The target is translation initiation factor IF-2 from Alphaproteobacteria, possibly a single domain of it.

Target sequence: MIYDLLDEIRAAMAGQLGPEYFETVVGRAEVREVFSAGKHGKAAGLLVTEGYIKKDLRARLTRDDVIIYNGKIASLRRFKDDVAEVRAGLECGVTFEGSTDIKAGDFLETFEVEERARTL

Starting binder sequence: SLREELLRFLARQARKISRAIRRLRRVMREGGENGEERARALIREIGTLPFFAAAAIDWYEDSQ

In silico complex, binder last:
Amino acid sequence: MIYDLLDEIRAAMAGQLGPEYFETVVGRAEVREVFSAGKHGKAAGLLVTEGYIKKDLRARLTRDDVIIYNGKIASLRRFKDDVAEVRAGLECGVTFEGSTDIKAGDFLETFEVEERARTL
Amino acid sequence: SLREELLRFLARQARKISRAIRRLRRVMREGGENGEERARALIREIGTLPFFAAAAIDWYEDSQ
């Protein structure tokens, strides 16, 4: 039947496009201070304003509504402790993978990426 | 040096705290519309600055 063939064609086309990626924002923070992290460059002193920050999440920094960094959080600390998660209302220090120019007043969003099969 | 960078950062935090305290004293004295809200924001600012100073010290010590 022609409908079976059309479905087979759609499935083949979806497979050729590869998976779709969806971002879900799980946290927001303000960069309040910037200070040295030694040989690892600079640390961002954050105040978490919404949701949570976790180590190894994807993060982006924006300045004046422009994305200036998109990458991963490398370390997450409260005081002298490495921690797994910091929720809204709390302060933390983070470093980012790679190099970035961090300034007080920058905004951070953390997000998760979900891979889904495409549909046409 | 890293030590000089830390000391400069701590000096900046101290000046920010002093400025925020002066601003808070003025808000508490004058009052006015939204005075309570402004005072709470300044108290939060004052509270967060020592946290970041401590974090900077901790990272400096780990780098030694």
């Amino acid at each position: 039947m022609i409908y079976d063939l059309l479905d087979e064609i759609r499935a083949a086309m979806a497979g050729q496009l590869g998976p779709e990626y969806f971002e879900t924002v799980v946290g927001r923070a303000e960069v309040r201070e910037v200070f040295s992290a030694g040989k690892h460059g600079k640390a961002a002193g954050l105040l978490v304003t919404e949701g949570y920050i976790k180590k190894d999440l994807r993060a982006r920094l924006t300045r004046d509504d422009v994305i200036i960094y998109n990458g991963k959080i490398a370390s997450l600390r409260r005081f002298k402790d490495d921690v797994a998660e910091v929720r809204a209302g709390l302060e933390c220090g983070v470093t980012f993978e790679g190099s970035t120019d961090i300034k007080a007043g920058d905004f951070l969003e953390t997000f998760e990426v979900e891979e889904r099969a495409r549909t046409l | 040096s890293l030590r000089e960078e830390l000391l400069r950062f701590l000096a900046r935090q101290a000046r920010k705290i002093s400025r925020a305290i002066r601003r808070l004293r003025r808000v508490m004295r004058e009052g006015g519309e939204n005075g309570e809200e402004r005072a709470r924001a300044l108290i939060r600012e004052i509270g967060t600055l020592p946290f970041f100073a401590a974090a900077a010290i901790d990272w400096y010590e780990d780098s030694q």

All structures and binding effects here are computed predictions, not experimental measurements.

## Trial 1

Q: In the binder's second helix, L49 grazes target E33 and S63 grazes target G38. What do L49I and S63D do together?

A: Predicted binding is stronger. I49 makes no lasting contact, while D63 rests against target G38 and hydrogen-bonds to the K39 backbone. That bond may help, though neither substitution is tested alone. Both enter the parent sequence, the best design so far.

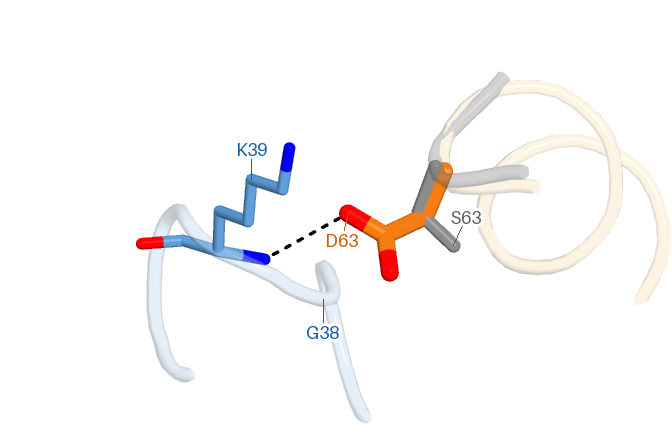
S63D near target G38 and K39, with the old side chain gray, the new one orange and target residues blue. These views use one predicted model apiece and draw its polar contacts as dashes; the text follows the consensus of the predictions, so the two can differ.

## Trial 2

Q: D58, in the second helix, lies against target K80. How does D58L fare?

A: It ranks far worse, and the parent sequence stays. No reliable binding pose emerges. An acidic side chain probably suits the neighboring lysine better than a hydrocarbon does.

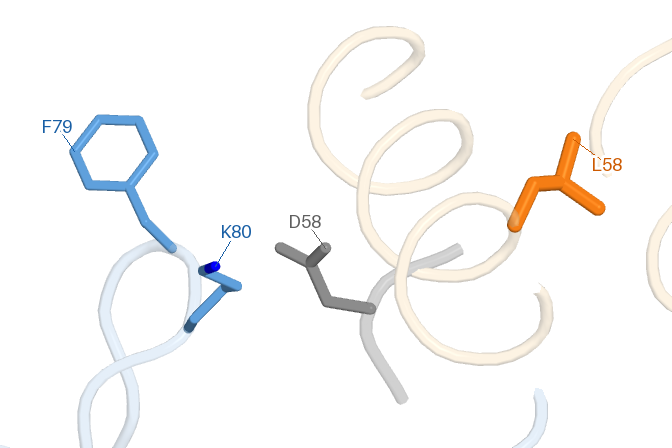
D58L overlaid on the earlier design's pose, beside target F79 and K80.

## Trial 3

Q: F9, in the first helix, contacts target E33 and F35. What follows from F9W?

A: The variant is a poorer predicted binder and is dropped. W9 keeps target F35 and hydrogen-bonds to the V34 backbone, but binder E5, Q13 and T48 lose contacts with target K42, E33 and E91, respectively. The larger ring may disturb its neighbors.

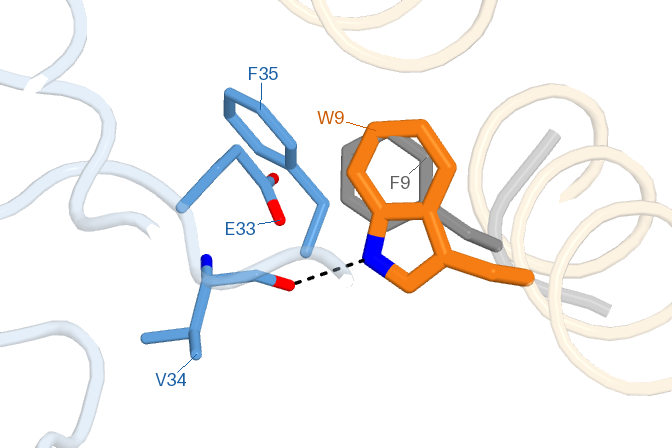
F9W with target E33, V34 and F35.

## Trial 4

Q: The methyl group of binder A56 sits against target F35. What happens with A56W?

A: Predicted binding is much weaker, so alanine stays. The model cannot place the binder with confidence, suggesting too little room for an indole ring.

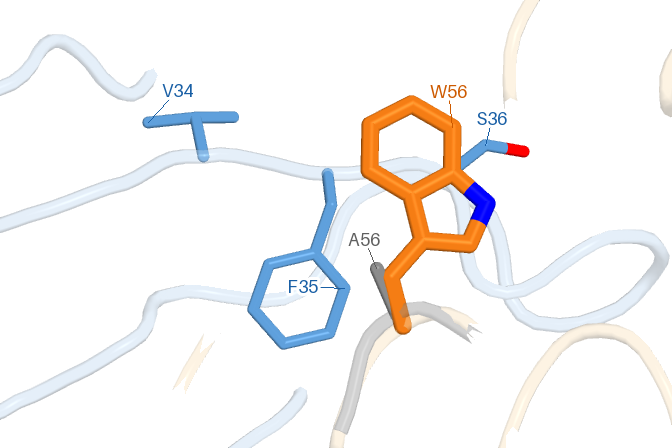
A56W near target V34, F35 and S36.

## Trial 5

Q: Binder R12 brushes target V34, and binder A55 touches target F35. How do R12V and A55V compare?

A: The pair ranks worse and is set aside. V12 has no stable contact, V55 still touches target F35, and binder W59 gains target V94. Losing arginine's reach or crowding position 55 could be responsible.

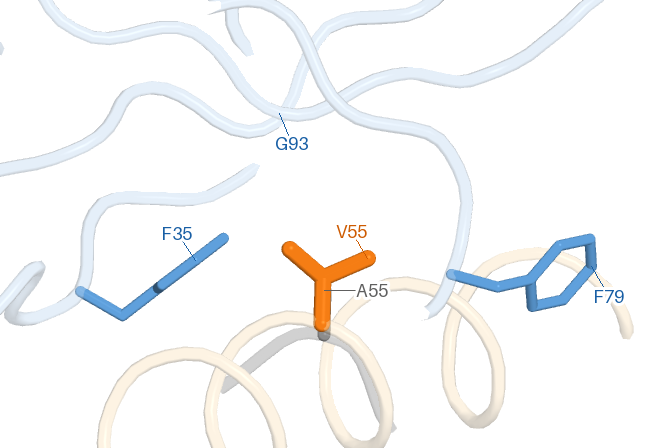
A55V among target F35, F79 and G93.

## Trial 6

Q: Binder Q13 hydrogen-bonds to target E33, while binder D63 meets target G38 and the K39 backbone. What do Q13R and D63E bring?

A: They are expected to reduce affinity sharply, and neither is kept. Arginine might seem a natural partner for target E33, yet no dependable pose is found, leaving the cause unclear.

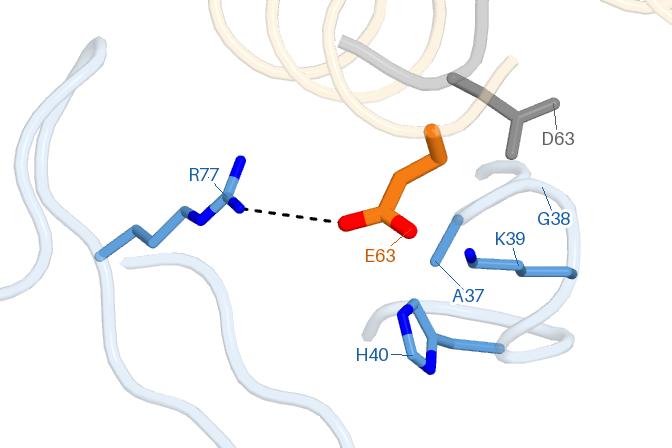
D63E near target A37, G38, K39, H40 and R77.

## Trial 7

Q: W59, in the second helix, spans target F35, A37, R77 and T95. What is the effect of W59D?

A: This is a far poorer predicted binder, with no trustworthy pose, so tryptophan remains. A small, charged aspartate probably cannot replace the broad ring covering these strands, even with target R77 nearby.

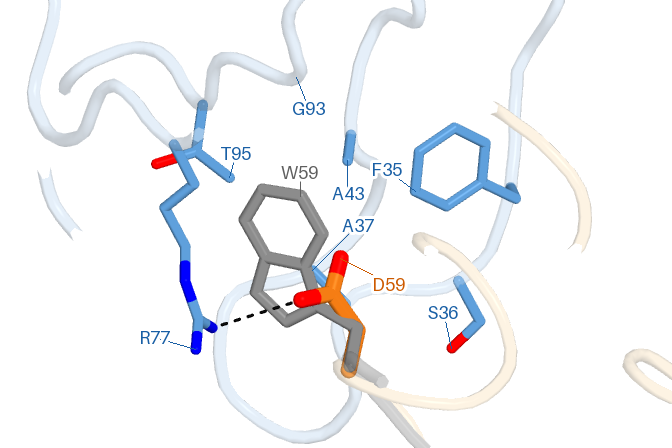
W59D facing target F35, S36, A37, A43, R77, G93 and T95.

## Trial 8

Q: L2, at the start of the first helix, touches target G38. What does L2Y do?

A: It is expected to enhance affinity and joins the parent sequence. Y2 lies along target S36, A37 and G38, hydrogen-bonding to the backbone of S36 and G38. Binder E5 gains a hydrogen bond to target S36, while binder D63 loses its hold on target G38 and K39. These small target residues likely leave their backbone accessible to a ring bearing a hydroxyl.

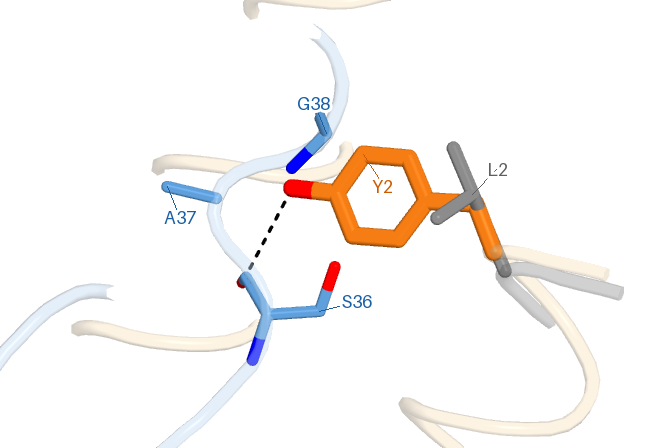
L2Y alongside target S36, A37 and G38.

## Trial 9

Q: Binder Y2 bonds to the target backbone at S36 and G38, and binder F9 contacts target E33 and F35. What if Y2F and F9Y exchange the ring types?

A: Predicted binding is weaker, and both are discarded. F2 keeps the packing but loses the hydrogen bonds, while Y9 adds one to target E33. The hydroxyl may be worth more at position 2, though the effects are not separated.

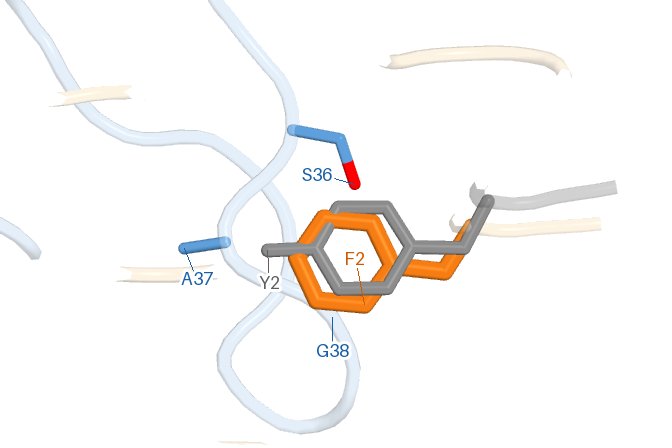
Y2F beside target S36, A37 and G38.

## Trial 10

Q: Binder A55 rests on target F35, and binder D63 now only skims target G38 and K39. How do A55T and D63S perform?

A: The variant ranks worse and is not retained. T55 trades target F35 for a hydrogen bond to the F79 backbone, and S63 makes no consistent contact. Binder A54 and D58 gain target F79, while binder Y2 loses its backbone bonds, hinting at an unfavorable shift of the binder.

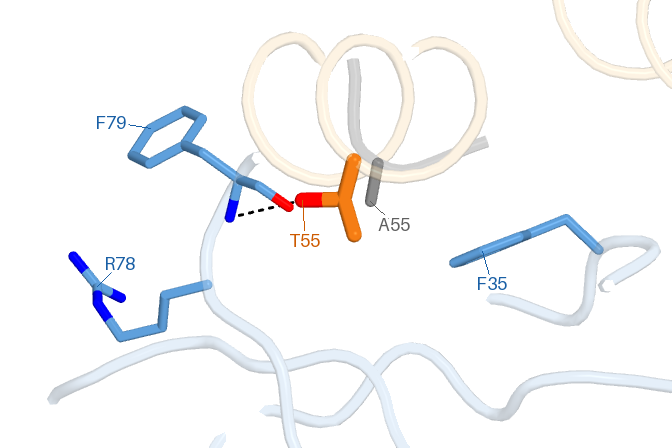
A55T with target F35, R78 and F79.

## Trial 11

Q: Binder E5 hydrogen-bonds to target S36, and binder A56 touches target F35. What comes of E5I with A56Q?

A: Predicted binding is far weaker, leaving the parent sequence unchanged. I5 hardly reaches target S36. Q56 keeps target F35 and bonds to the S36 backbone, but binder Y2 loses target S36 and A37. As with tryptophan, extra bulk at position 56 may interfere, although E5I could contribute.

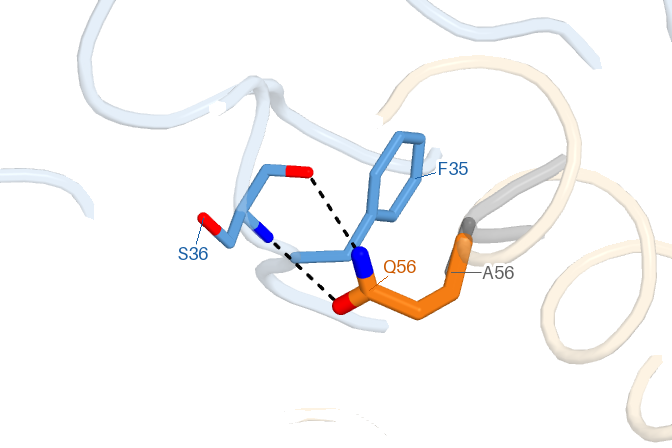
A56Q next to target F35 and S36.

## Trial 12

Q: Binder Y2 covers target S36 to G38, and binder F52 contacts target R32, E33, G45, L46 and E91. What do Y2P and F52M change?

A: They give a poorer predicted binder and are dropped. P2 makes no lasting contact, M52 loses target L46, and binder E5 releases target S36. Binder D63 regains target G38 and K39, but this apparently cannot offset the loss of two aromatic rings.

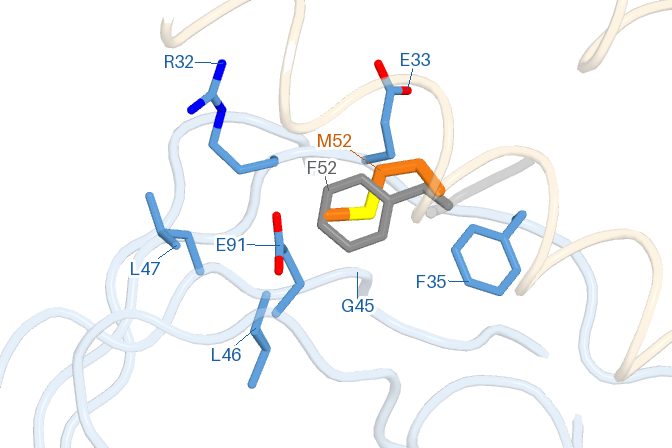
F52M among target R32, E33, F35, G45, L46, L47 and E91.

## Trial 13

Q: L6, in the first helix, has no regular contact with the target. Does L6I matter?

A: It ranks worse, so leucine stays. I6 just brushes target S36, which does not explain the result. Isoleucine's branching near the backbone may suit the helix less well.

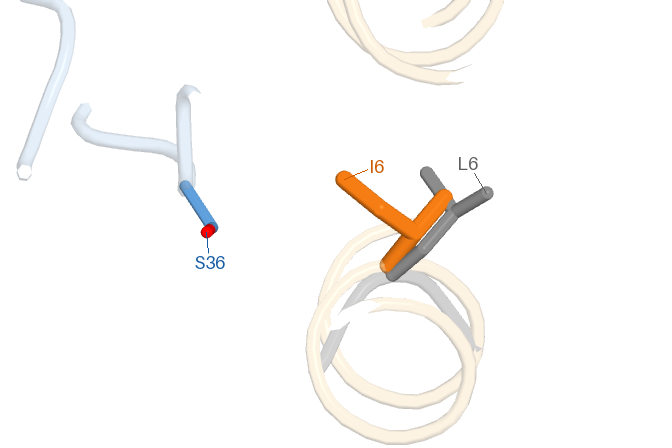
L6I near target S36.

## Trial 14

Q: Binder Q13 hydrogen-bonds to target E33, and binder T48 leans on target E91. What happens with Q13M and T48S?

A: The variant is a better predicted binder and becomes the parent sequence. M13 packs against target E33, as binder K16 now does too. S48 stays against target E91 and adds a hydrogen bond. Covering one glutamate's carbon chain and bonding to the other could both help, but their shares are unknown.

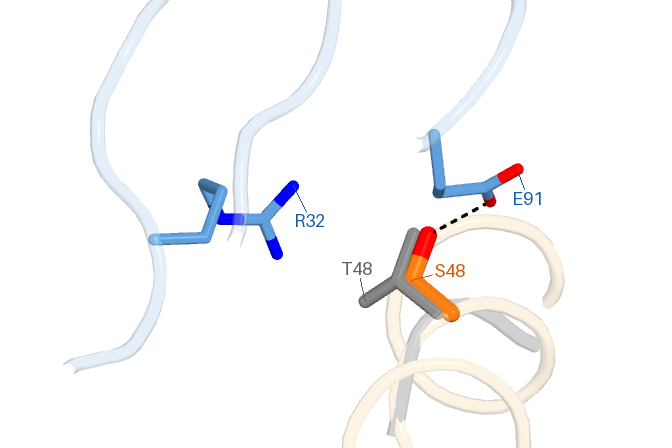
T48S with target R32 and E91.

## Trial 15

Q: Binder G47 has no steady target partner, while binder D58 now forms a salt bridge with target K80. How does G47K with D58L fare?

A: The pair is expected to reduce affinity greatly and is left behind. K47 finds no partner either. L58 contacts target F79 and K80 without the charge pairing, and binder Y2 loses its backbone bonds. Since D58L also ranks far worse alone, it is the likelier cause.

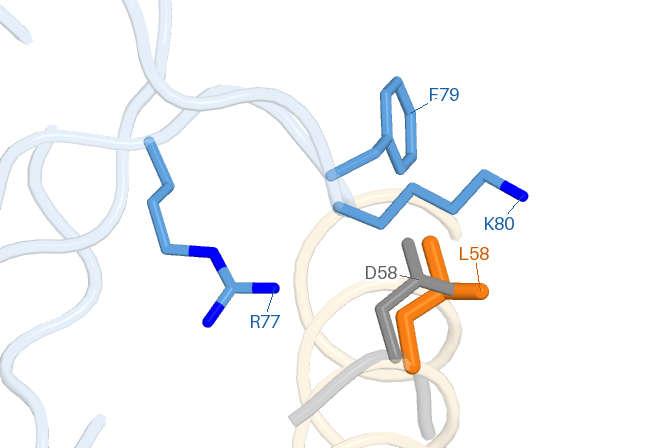
D58L near target R77, F79 and K80.

## Trial 16

Q: Neither R15 in the binder's first helix nor G35 in its second holds a target contact. What do R15G and G35D do?

A: Predicted binding is about the same, and the parent sequence stands. Neither new residue engages the target. Binder D58 and E61 lose their salt bridges to target K80, so those bridges alone may not explain the preference for aspartate at 58.

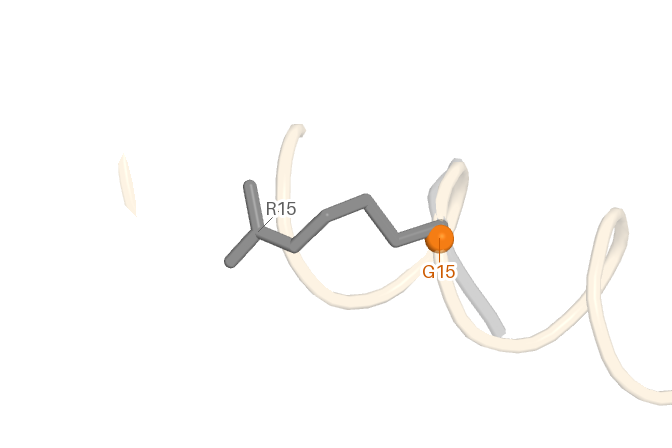
R15G, with no target residue close enough to draw.

## Trial 17

Q: Binder E5 touches and hydrogen-bonds to target S36. What is the effect of E5D?

A: It ranks about level and is not adopted. The shorter D5 scarcely reaches target S36, suggesting that this hydrogen bond contributes little.

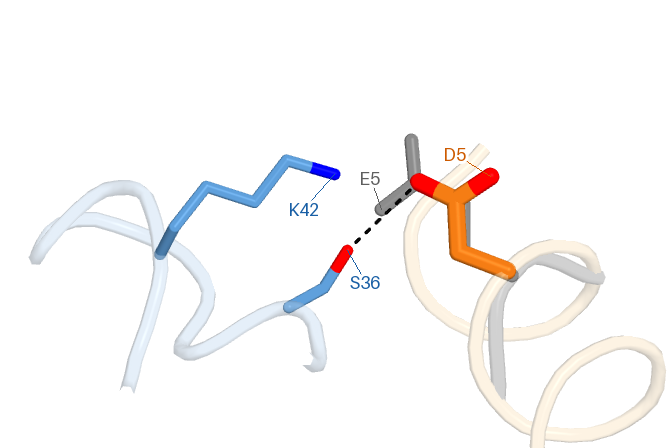
E5D near target S36 and K42.

## What the target favors

The best design carries L2Y, Q13M, T48S, L49I and S63D. It ranks far better than the start, with a confidently predicted interface.

Final binder sequence: SYREELLRFLARMARKISRAIRRLRRVMREGGENGEERARALIREIGSIPFFAAAAIDWYEDDQ

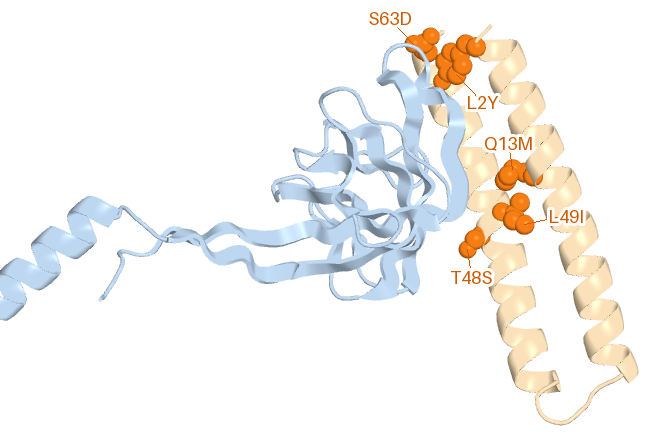
The final complex, with the target pale blue, the binder pale orange and side chains that differ from the start as orange spheres.

The predictions favor aromatic rings across the target's strands: binder W59 over target F35, A37, R77 and T95, binder F52 near target G45 and L46, and binder F9 against target E33 and F35. Binder F51, never varied, covers target R78 and F79. Tyrosine at binder position 2 adds backbone bonds at target S36 and G38, while small alanines at binder positions 55 and 56 appear to suit target F35.

Around this core, the predictions favor binder D58 beside target K80 and, as a pair, binder M13 and S48 against target E33 and E91. Binder K16 and the unvaried D62 form salt bridges with target E33 and R77, respectively.

They argue against bulk at binder position 56, tryptophan at 9, isoleucine at 6, leucine at 58 and aspartate at 59. A new hydrogen bond is no guarantee of stronger predicted binding, especially when established contacts are lost with it.